# A nanobody against the P22AR C-terminal domain-containing protein of Xenorhabdus bovienii

Target sequence: MLEGEYIAKEKYSVPKAQQQLSDDELITLCWSWKYLSFCCAYMSDVYPILKAAEHRLAGKFHSMTEDGFRSAREVQSILHRLSADLEPNTFDNSRILRNLRQEFLPLP

Starting nanobody, numbered sequentially along the chain: EVQLVESGGGLVQTGDSLRLSCAASGSIFVIFMAAWFRQAPGKQRELVARVNFDGSTAYADFAKVRFTISRDTAKQTVYLQMSSLRPEDTAVYYCAVDSEDDEYWGQGTQVTVSS

Computed backbone of the complex, before any changes:
């Protein structure tokens, strides 16, 4: 049998599979983006109270929410691109994908 | 349980202004995203304005100059300031809010603009 010999002589190279995010992993990251966003929003909501009280953490709350909002926008852009071909479904991921895409459910 | 309560609608004349309000009740939420939609008789519901998590906004072409969406994070209230109203703005206006747990819709408030 000669078939095995020609295979052995050809360029034997199997590209290493790059790590790819599964659909479930992408959805998990999308939820993490949403929770990061909420954490920043809650801190922003508390900040005026801390500022009025001249609390020592007021400046940190302000700077961390600014950084967090910026990070959330960047993560949203990345996840929007990575999830572009995910199909929404009513049972699993439709709401978080609508949030990422800045959409509301069309109601009657 | 969260309920959205819309107010500020009514009968007005061409050129008038109105301010619609939408308040979340029940538990105190942070509004992740909010929008106003409208539906005129015999038409499909359409976006009027949206405010995103980061404070950025989007407007339908008909609203871009005359309407302003805003929110008051202390009161968890969403507003639609409507100026230079026209008869074609006559519709039921709906508030929608997305929060950490769900997407909520108000019952709608009627805006009627007479000639």
């Amino acid at each position: 049998m000669l078939e095995g010999e020609y295979i052995a002589k050809e360029k034997y190279s199997v590209p290493k599979a790059q790590q790819q995010l599964s659909d479930d992993e992408l959805i998990t990251l999308c939820w993490s983006w949403k929770y990061l966003s909420f954490c920043c929003a809650y801190m922003s909501d508390v900040y005026p109270i801390l500022k009025a009280a001249e609390h020592r953490l007021a400046g940190k709350f302000h700077s961390m929410t600014e950084d967090g909002f910026r990070s959330a926008r960047e993560v949203q852009s990345i996840l929007h691109r990575l999830s572009a071909d995910l199909e929404p479904n009513t049972f699993d991921n439709s709401r978080i994908l609508r949030n990422l895409r800045q959409e509301f459910l069309p109601l009657p | 349980e969260v309920q959205l309560v819309e107010s500020g609608g009514g009968l007005v004349q061409t050129g008038d202004s109105l301010r619609l309000s939408c308040a979340a009740s029940g538990s105190i939420f942070v509004i992740f995203m909010a929008a106003w939609f409208r539906q005129a008789p015999g038409k499909q519901r359409e976006l009027v304005a949206r405010v995103n998590f980061d404070g950025s906004t989007a407007y339908a072409d008909f609203a871009k100059v005359r309407f302003t969406i805003s929110r008051d994070t202390a009161k968890q209230t969403v507003y639609l300031q409507m100026s230079s109203l026209r008869p074609e703005d006559t519709a039921v206006y709906y508030c929608a809010v997305d929060s950490e747990d769900d997407e909520y819709w108000g019952q709608g408030t009627q805006v009627t603009v007479s000639s």

Every structure and every effect on binding described here comes from computation, not from an experiment.

## E100F

The binder's Glu100, in CDR3, rests against the target's Phe38 and hydrogen-bonds through its backbone to Arg95. True or false: the E100F candidate is predicted to outperform its parent, the starting design?

False, the two are predicted to tie, and the parent stays. Phe100 keeps those contacts and adds the target's Tyr35. A backbone bond needs no particular side chain, which may explain the tolerance.

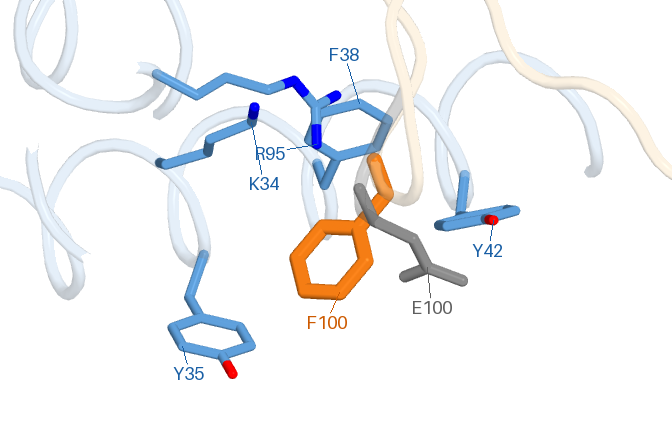
E100F near the target's Tyr35, Phe38 and Arg95, with the old side chain gray, the new one orange and target residues blue. The close-ups each come from a single predicted structure, whose polar contacts are dashed; the description keeps to bonds found in a majority of the models.

## D54W

In the binder's CDR2, Asp54 lies against the target's Arg73. Is D54W bad news for predicted binding?

No, it is neither good nor bad, and it is set aside. Trp54 touches the target's Phe69 as well as Arg73, but the binder's Arg50 loses its hydrogen bond to the target's Gln102. Gain and loss may cancel.

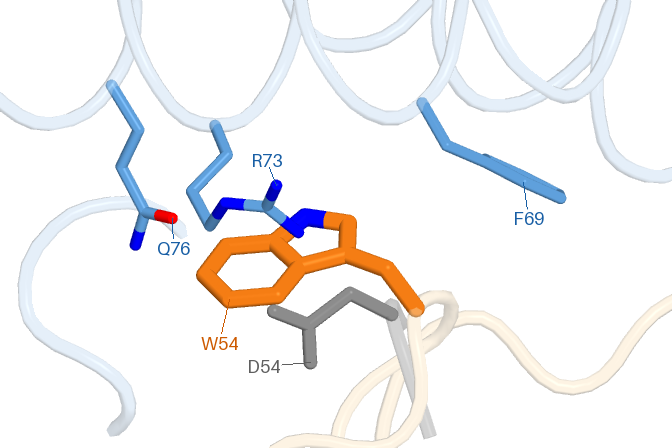
D54W with the target's Phe69 and Arg73.

## D98E

The binder's Asp98, in CDR3, forms salt bridges with the target's Lys34 and Arg95 and a hydrogen bond to Asn99. Does D98E improve predicted binding over the parent?

Yes, it improves, and this candidate becomes the parent. Glu98 keeps those bonds and also packs against Arg95 and Asn99. Its extra methylene probably lets the same charge settle more snugly among these helical residues.

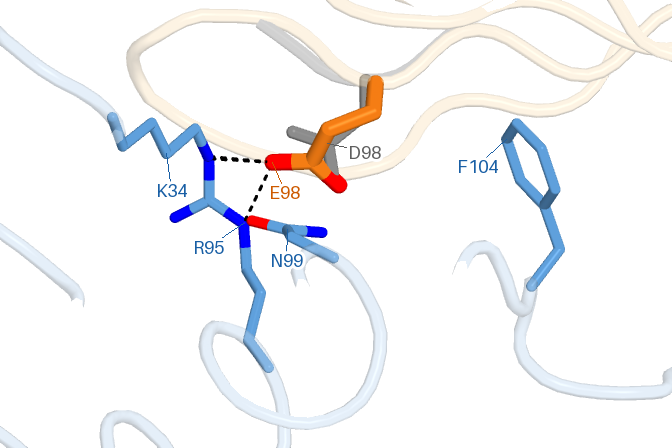
D98E with the target's Lys34, Arg95 and Asn99.

## D101E

Asp101, in the binder's CDR3, meets the target through a backbone hydrogen bond to Arg95. True or false: D101E would outperform the parent in modelled binding?

False, they tie, so Asp101 remains. Glu101 makes the same backbone bond, and its longer side chain seems to find nothing more to hold.

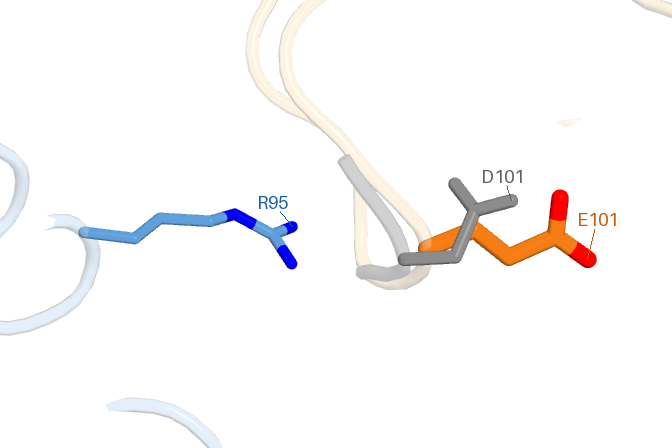
D101E with the target's Arg95.

## F32I

The binder's Phe32, in CDR1, nestles against the target's Trp33, Lys34, Ser37 and Phe38. Is F32I bad news for predicted binding?

Yes, it is bad news, and the parent stands. Ile32 reaches only Phe38. Isoleucine is hydrophobic too, but apparently cannot cover this stretch of helix as a broad, flat ring does.

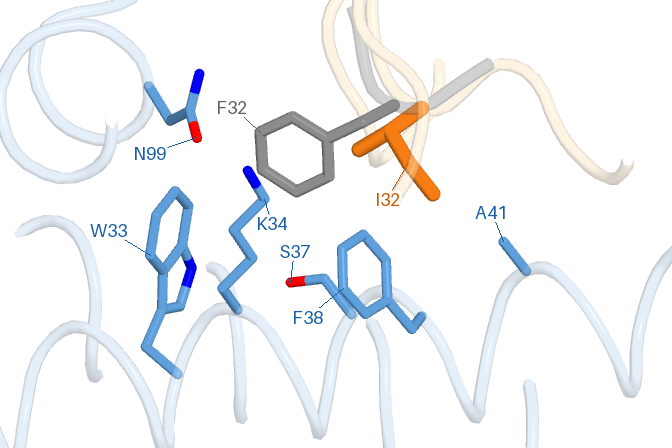
F32I with the target's Trp33, Lys34, Ser37 and Phe38.

## S99W

Ser99, in the binder's CDR3, makes a backbone hydrogen bond to the target's Arg95. Compared with the parent, is the S99W candidate expected to bind better?

No, predicted binding falls sharply, and Ser99 stays. Trp99 finds no stable contact, while the binder's Glu98 and Glu100 lose their bonds to Arg95. The binder's Asp101 now meets the target's Trp31 and Lys34, suggesting that the bulky ring pushes the loop out of position.

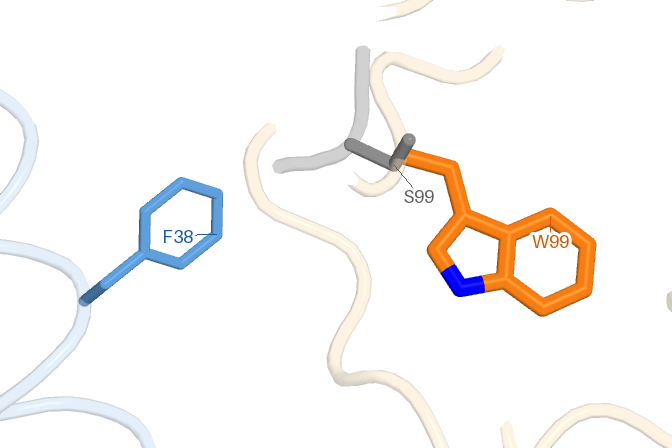
S99W with the target's Phe38.

## V30R

The binder's Val30, in CDR1, sits against the target's Phe38 and Tyr42. True or false: V30R is predicted to bind better than the parent?

True, and it is carried forward alongside D98E. Arg30 keeps those contacts, extends to the target's Ala41 and forms a salt bridge with Asp45. Its long stem can likely do valine's packing while the charged tip reaches an acid beyond valine's range.

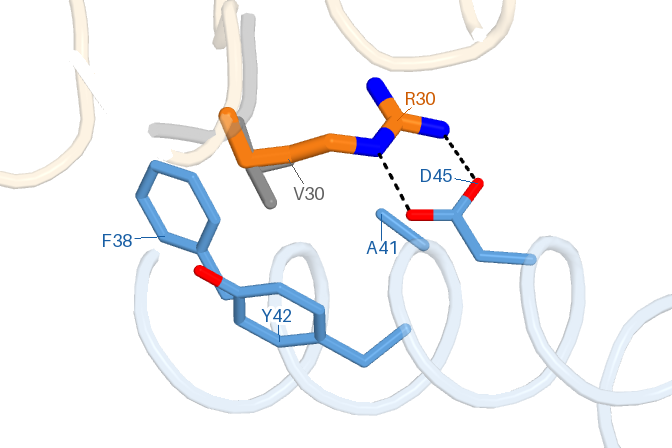
V30R with the target's Phe38, Ala41, Tyr42 and Asp45.

## D54N

In the current parent, the binder's Asp54 touches the target's Phe69 and forms a salt bridge with Arg73. Does D54N spell trouble for predicted binding?

Yes, it does, and the mutation is dropped. Asn54 still touches Arg73 but loses the salt bridge and Phe69. Asparagine is nearly the same size, so the missing charge is the likely cause. The earlier tryptophan replaced an aspartate that showed no such bridge.

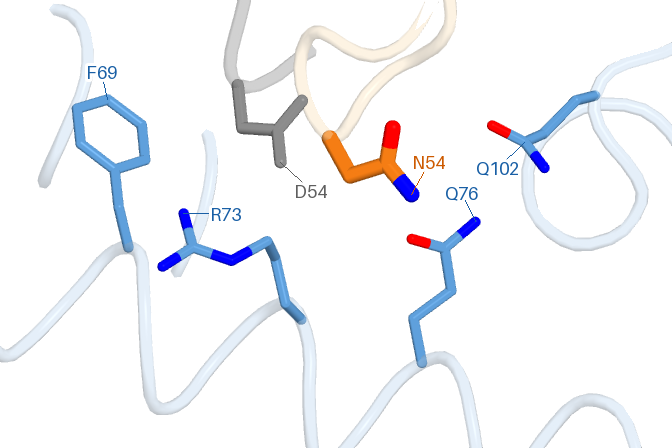
D54N with the target's Phe69 and Arg73.

## D54Q

Glutamine offers a longer neutral replacement for the binder's Asp54, beside the target's Phe69 and Arg73. Does D54Q improve computed binding?

No, it declines, and Asp54 is kept. Gln54 packs against Phe69 and hydrogen-bonds to its backbone and to Arg73. These neutral bonds apparently do not make up for the charge pair, though the binder's Arg50 also loses its bond to the target's Gln102.

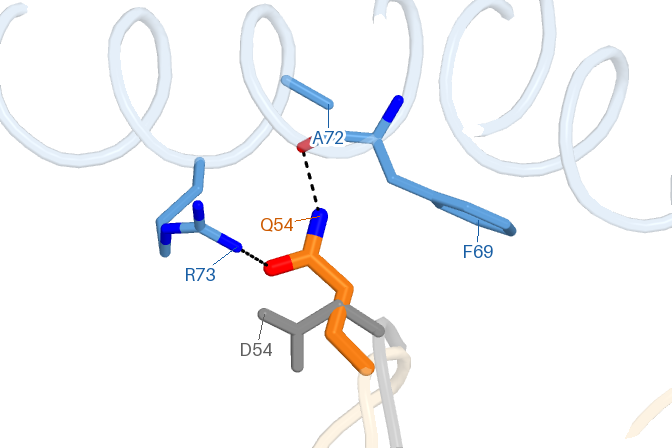
D54Q with the target's Phe69, Ala72 and Arg73.

## F53W

The binder's Phe53, in CDR2, contacts the target's Trp33, Ser37, Phe69, Ala72 and Arg73. True or false: F53W would beat the parent in predicted binding?

False, the two come out level, and the parent is unchanged. Trp53 keeps those contacts and adds a hydrogen bond to the target's Gln76, while the binder's Asp54 slips off Phe69. A larger ring seems to fit without offering any net benefit.

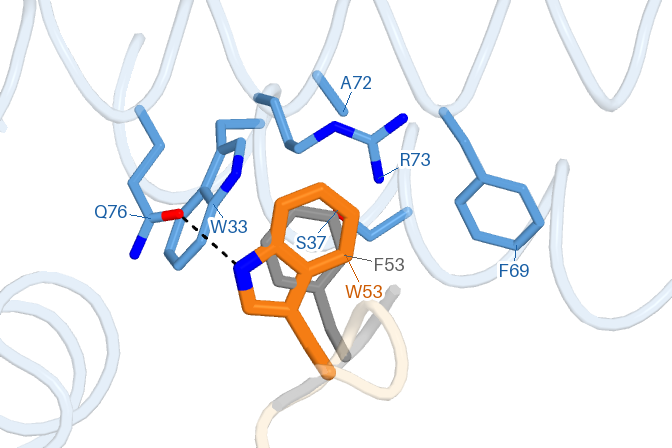
F53W with the target's Trp33, Ser37, Phe69 and Gln76.

## E103D

The binder's Glu103, in CDR3, forms a salt bridge with the target's Arg98, packs against Phe104 and Leu105, and hydrogen-bonds to the Leu105 backbone. Is E103D bad news for modelled binding?

No, it makes little difference and is not adopted. The shorter Asp103 keeps only the salt bridge, which suggests that the charge matters more than the other contacts.

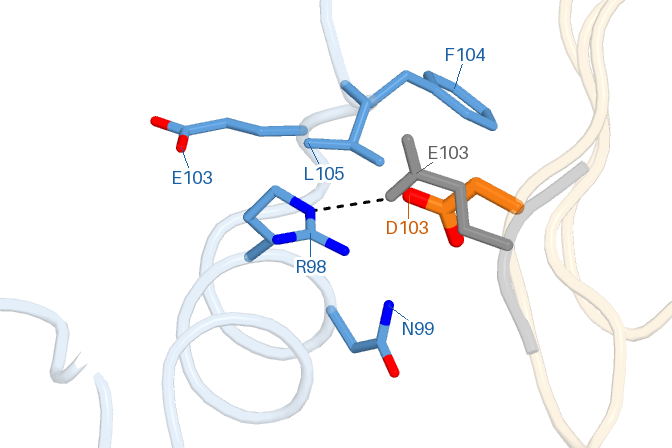
E103D with the target's Arg98, Phe104 and Leu105.

## R50G

Arg50, in the binder's CDR2, lies against the target's Gln102 and hydrogen-bonds to it. Is binding predicted to improve with R50G?

No, it is predicted to decline, so Arg50 stays. Gly50 has no lasting contact with the target. The binder's Asn52 now touches Gln102, but probably cannot replace a long side chain that both packs and donates a hydrogen bond.

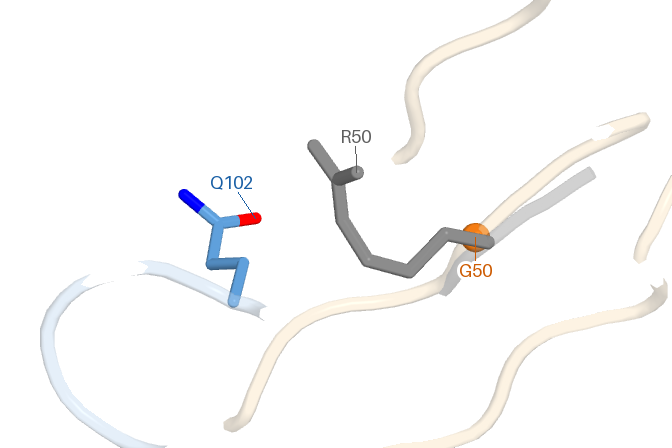
R50G with the target's Gln102.

## D101E with Arg30 in place

The parent now carries V30R, and its Asp101 still bonds through the backbone to the target's Arg95. True or false: D101E is expected to outperform this parent?

False, a tie is predicted, and the parent is retained. Glu101 preserves the backbone bond, which presumably does not depend on the length of the acid.

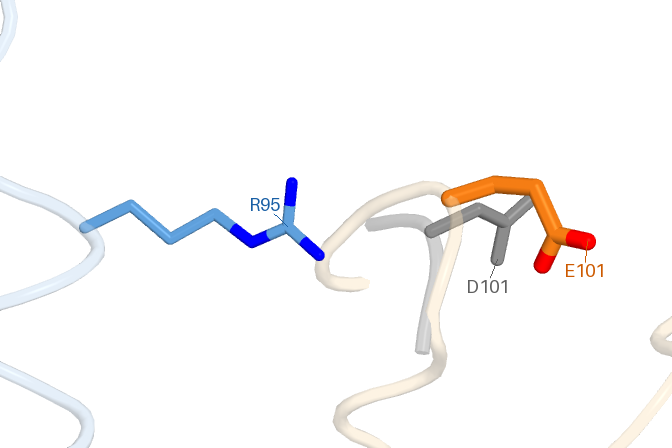
D101E with the target's Arg95.

## E98L

The binder's Glu98 pairs with the target's Lys34 and Arg95 and hydrogen-bonds to Asn99. Would E98L be bad news for computed binding?

Yes, it would, and Glu98 is kept. Leu98 only grazes the target's Asn99 and Phe104. A hydrocarbon side chain can form neither salt bridges nor hydrogen bonds, so it is probably a poor match for this positively charged spot.

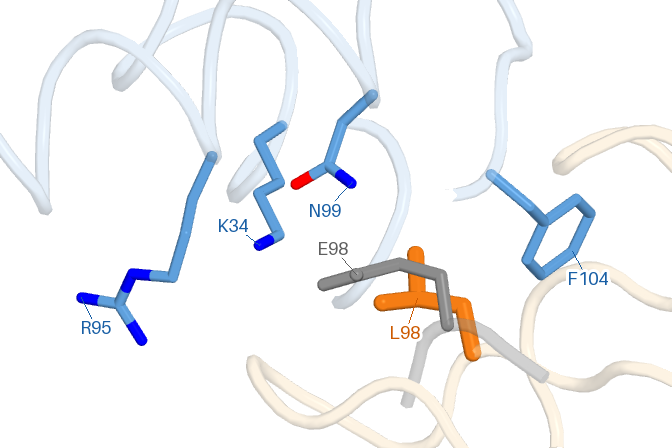
E98L with the target's Lys34, Arg95, Asn99 and Phe104.

## E103Y

The binder's Glu103 links the target's Arg98 to the loop residues Phe104 and Leu105. Does E103Y give better predicted binding than the parent?

No, it gives worse, and the candidate is discarded. Tyr103 touches only Leu105, and the binder's Glu98 also loses its salt bridge with the target's Lys34. Since aspartate was tolerated, the lost charge pair with Arg98 is a likely cause.

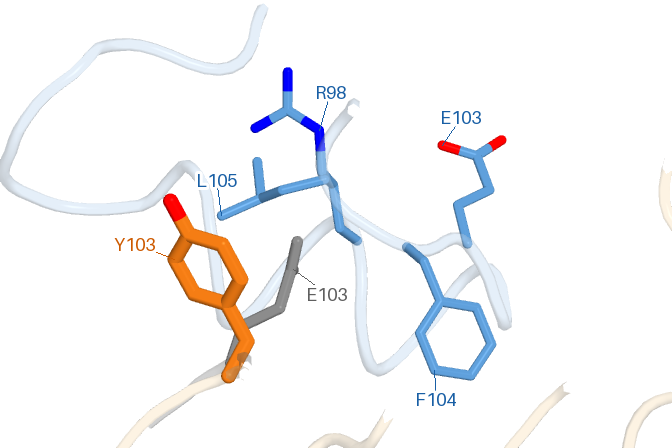
E103Y with the target's Arg98, Phe104 and Leu105.

## E103L

Leucine puts a purely hydrophobic side chain where the binder's Glu103 meets the target's Arg98, Phe104 and Leu105. True or false: E103L is predicted to outperform the parent?

False, its predicted binding is far worse, and Glu103 remains. Leu103 contacts only Phe104, and the binder's Glu100 loses its backbone bond to the target's Arg95. The missing acid again seems costly, though the contacts do not clearly explain why leucine fares worse than tyrosine.

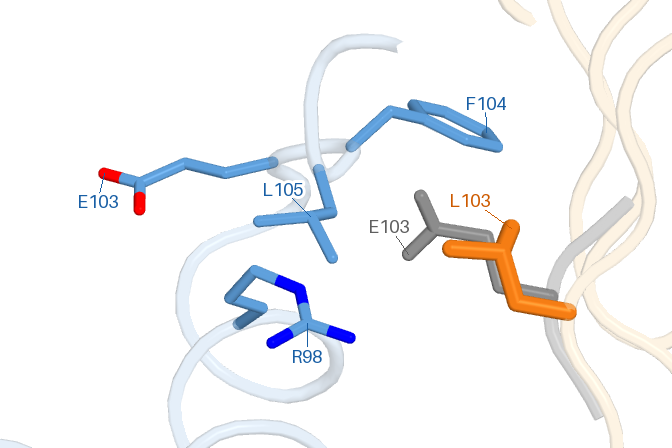
E103L with the target's Arg98, Phe104 and Leu105.

## F53I

The ring of the binder's Phe53 spans the target's Trp33, Ser37, Phe69, Ala72 and Arg73. Is F53I bad news for predicted binding?

No, it is good news, and this candidate becomes the parent. Ile53 keeps Ser37 and trades the rest for the target's Phe38 and Ala41. A compact, branched side chain may sit better against that helix than either ring tried, though the contacts alone do not establish why.

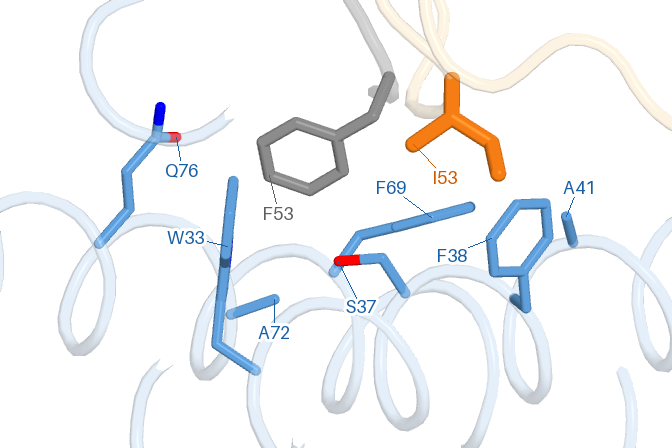
F53I with the target's Ser37, Phe38, Ala41 and Phe69.

## F32P

In this parent, the binder's Phe32 leans on the target's Trp33, Lys34 and Phe38. Does F32P improve modelled binding?

No, it drops steeply, and Phe32 stays. Pro32 touches only Phe38, and the binder's Met33 and Asn52 lose hold of the target's Gln102. Like isoleucine, proline lacks the aromatic ring's reach, and its rigid backbone may also distort CDR1.

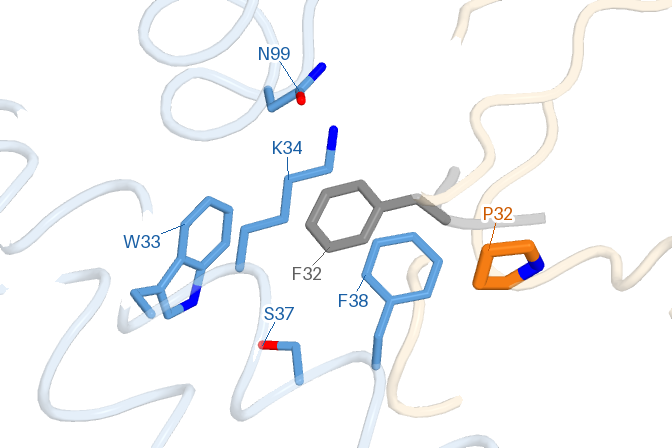
F32P with the target's Trp33, Lys34 and Phe38.

## D101E with Ile53 in place

With F53I in the parent, the binder's Asp101 continues to make its backbone bond to the target's Arg95. True or false: D101E would now come out ahead in predicted binding?

False, they tie, and Asp101 is retained. Glu101 makes the same bond, again suggesting that the backbone does the work here.

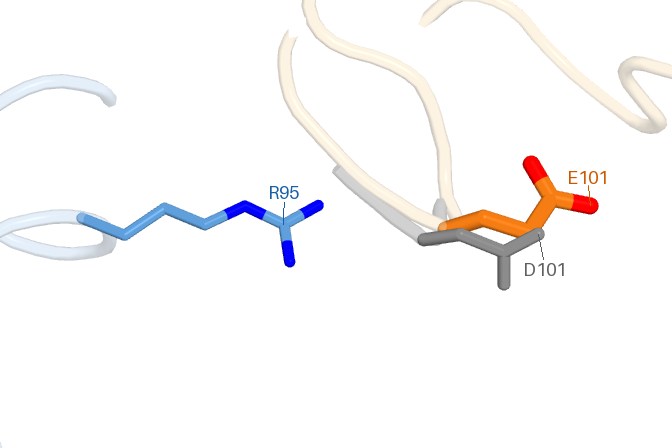
D101E with the target's Arg95.

## The design with V30R, F53I and D98E

The best design carries these three mutations. It is predicted to bind far better than the starting nanobody, and its interface is modelled with confidence.

Its sequence: EVQLVESGGGLVQTGDSLRLSCAASGSIFRIFMAAWFRQAPGKQRELVARVNIDGSTAYADFAKVRFTISRDTAKQTVYLQMSSLRPEDTAVYYCAVESEDDEYWGQGTQVTVSS

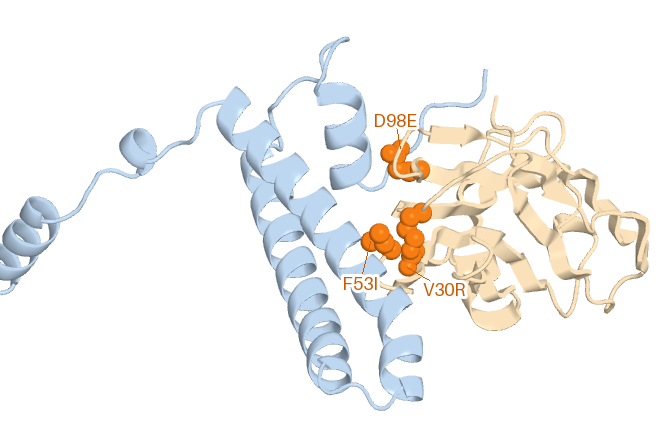
The whole final complex, with the target pale blue, the binder pale orange and the side chains that differ from the start as orange spheres.

## What does this target want from a binder?

The predictions favor acids facing the target's basic residues: glutamate at binder position 98 for Lys34 and Arg95, glutamate or aspartate at 103 for Arg98, and aspartate at 54 for Arg73. Binder positions 99 to 101 hold Arg95 through their backbone, with room for variation at 100 and 101.

Along the target helix from Trp33 to Asp45, they favor arginine at binder position 30, phenylalanine at 32 and isoleucine at 53. Arginine at 50 covers the target's Gln102. The binder's Met33, Ala35, Phe37, Arg45, Tyr94, Ala96 and Trp105 cradle the target's loop around Phe104 and Leu107, though none was varied.

The predictions argue against neutralizing those salt bridges, replacing the ring at 32, stripping the side chain from 50 or putting a bulky residue at 99.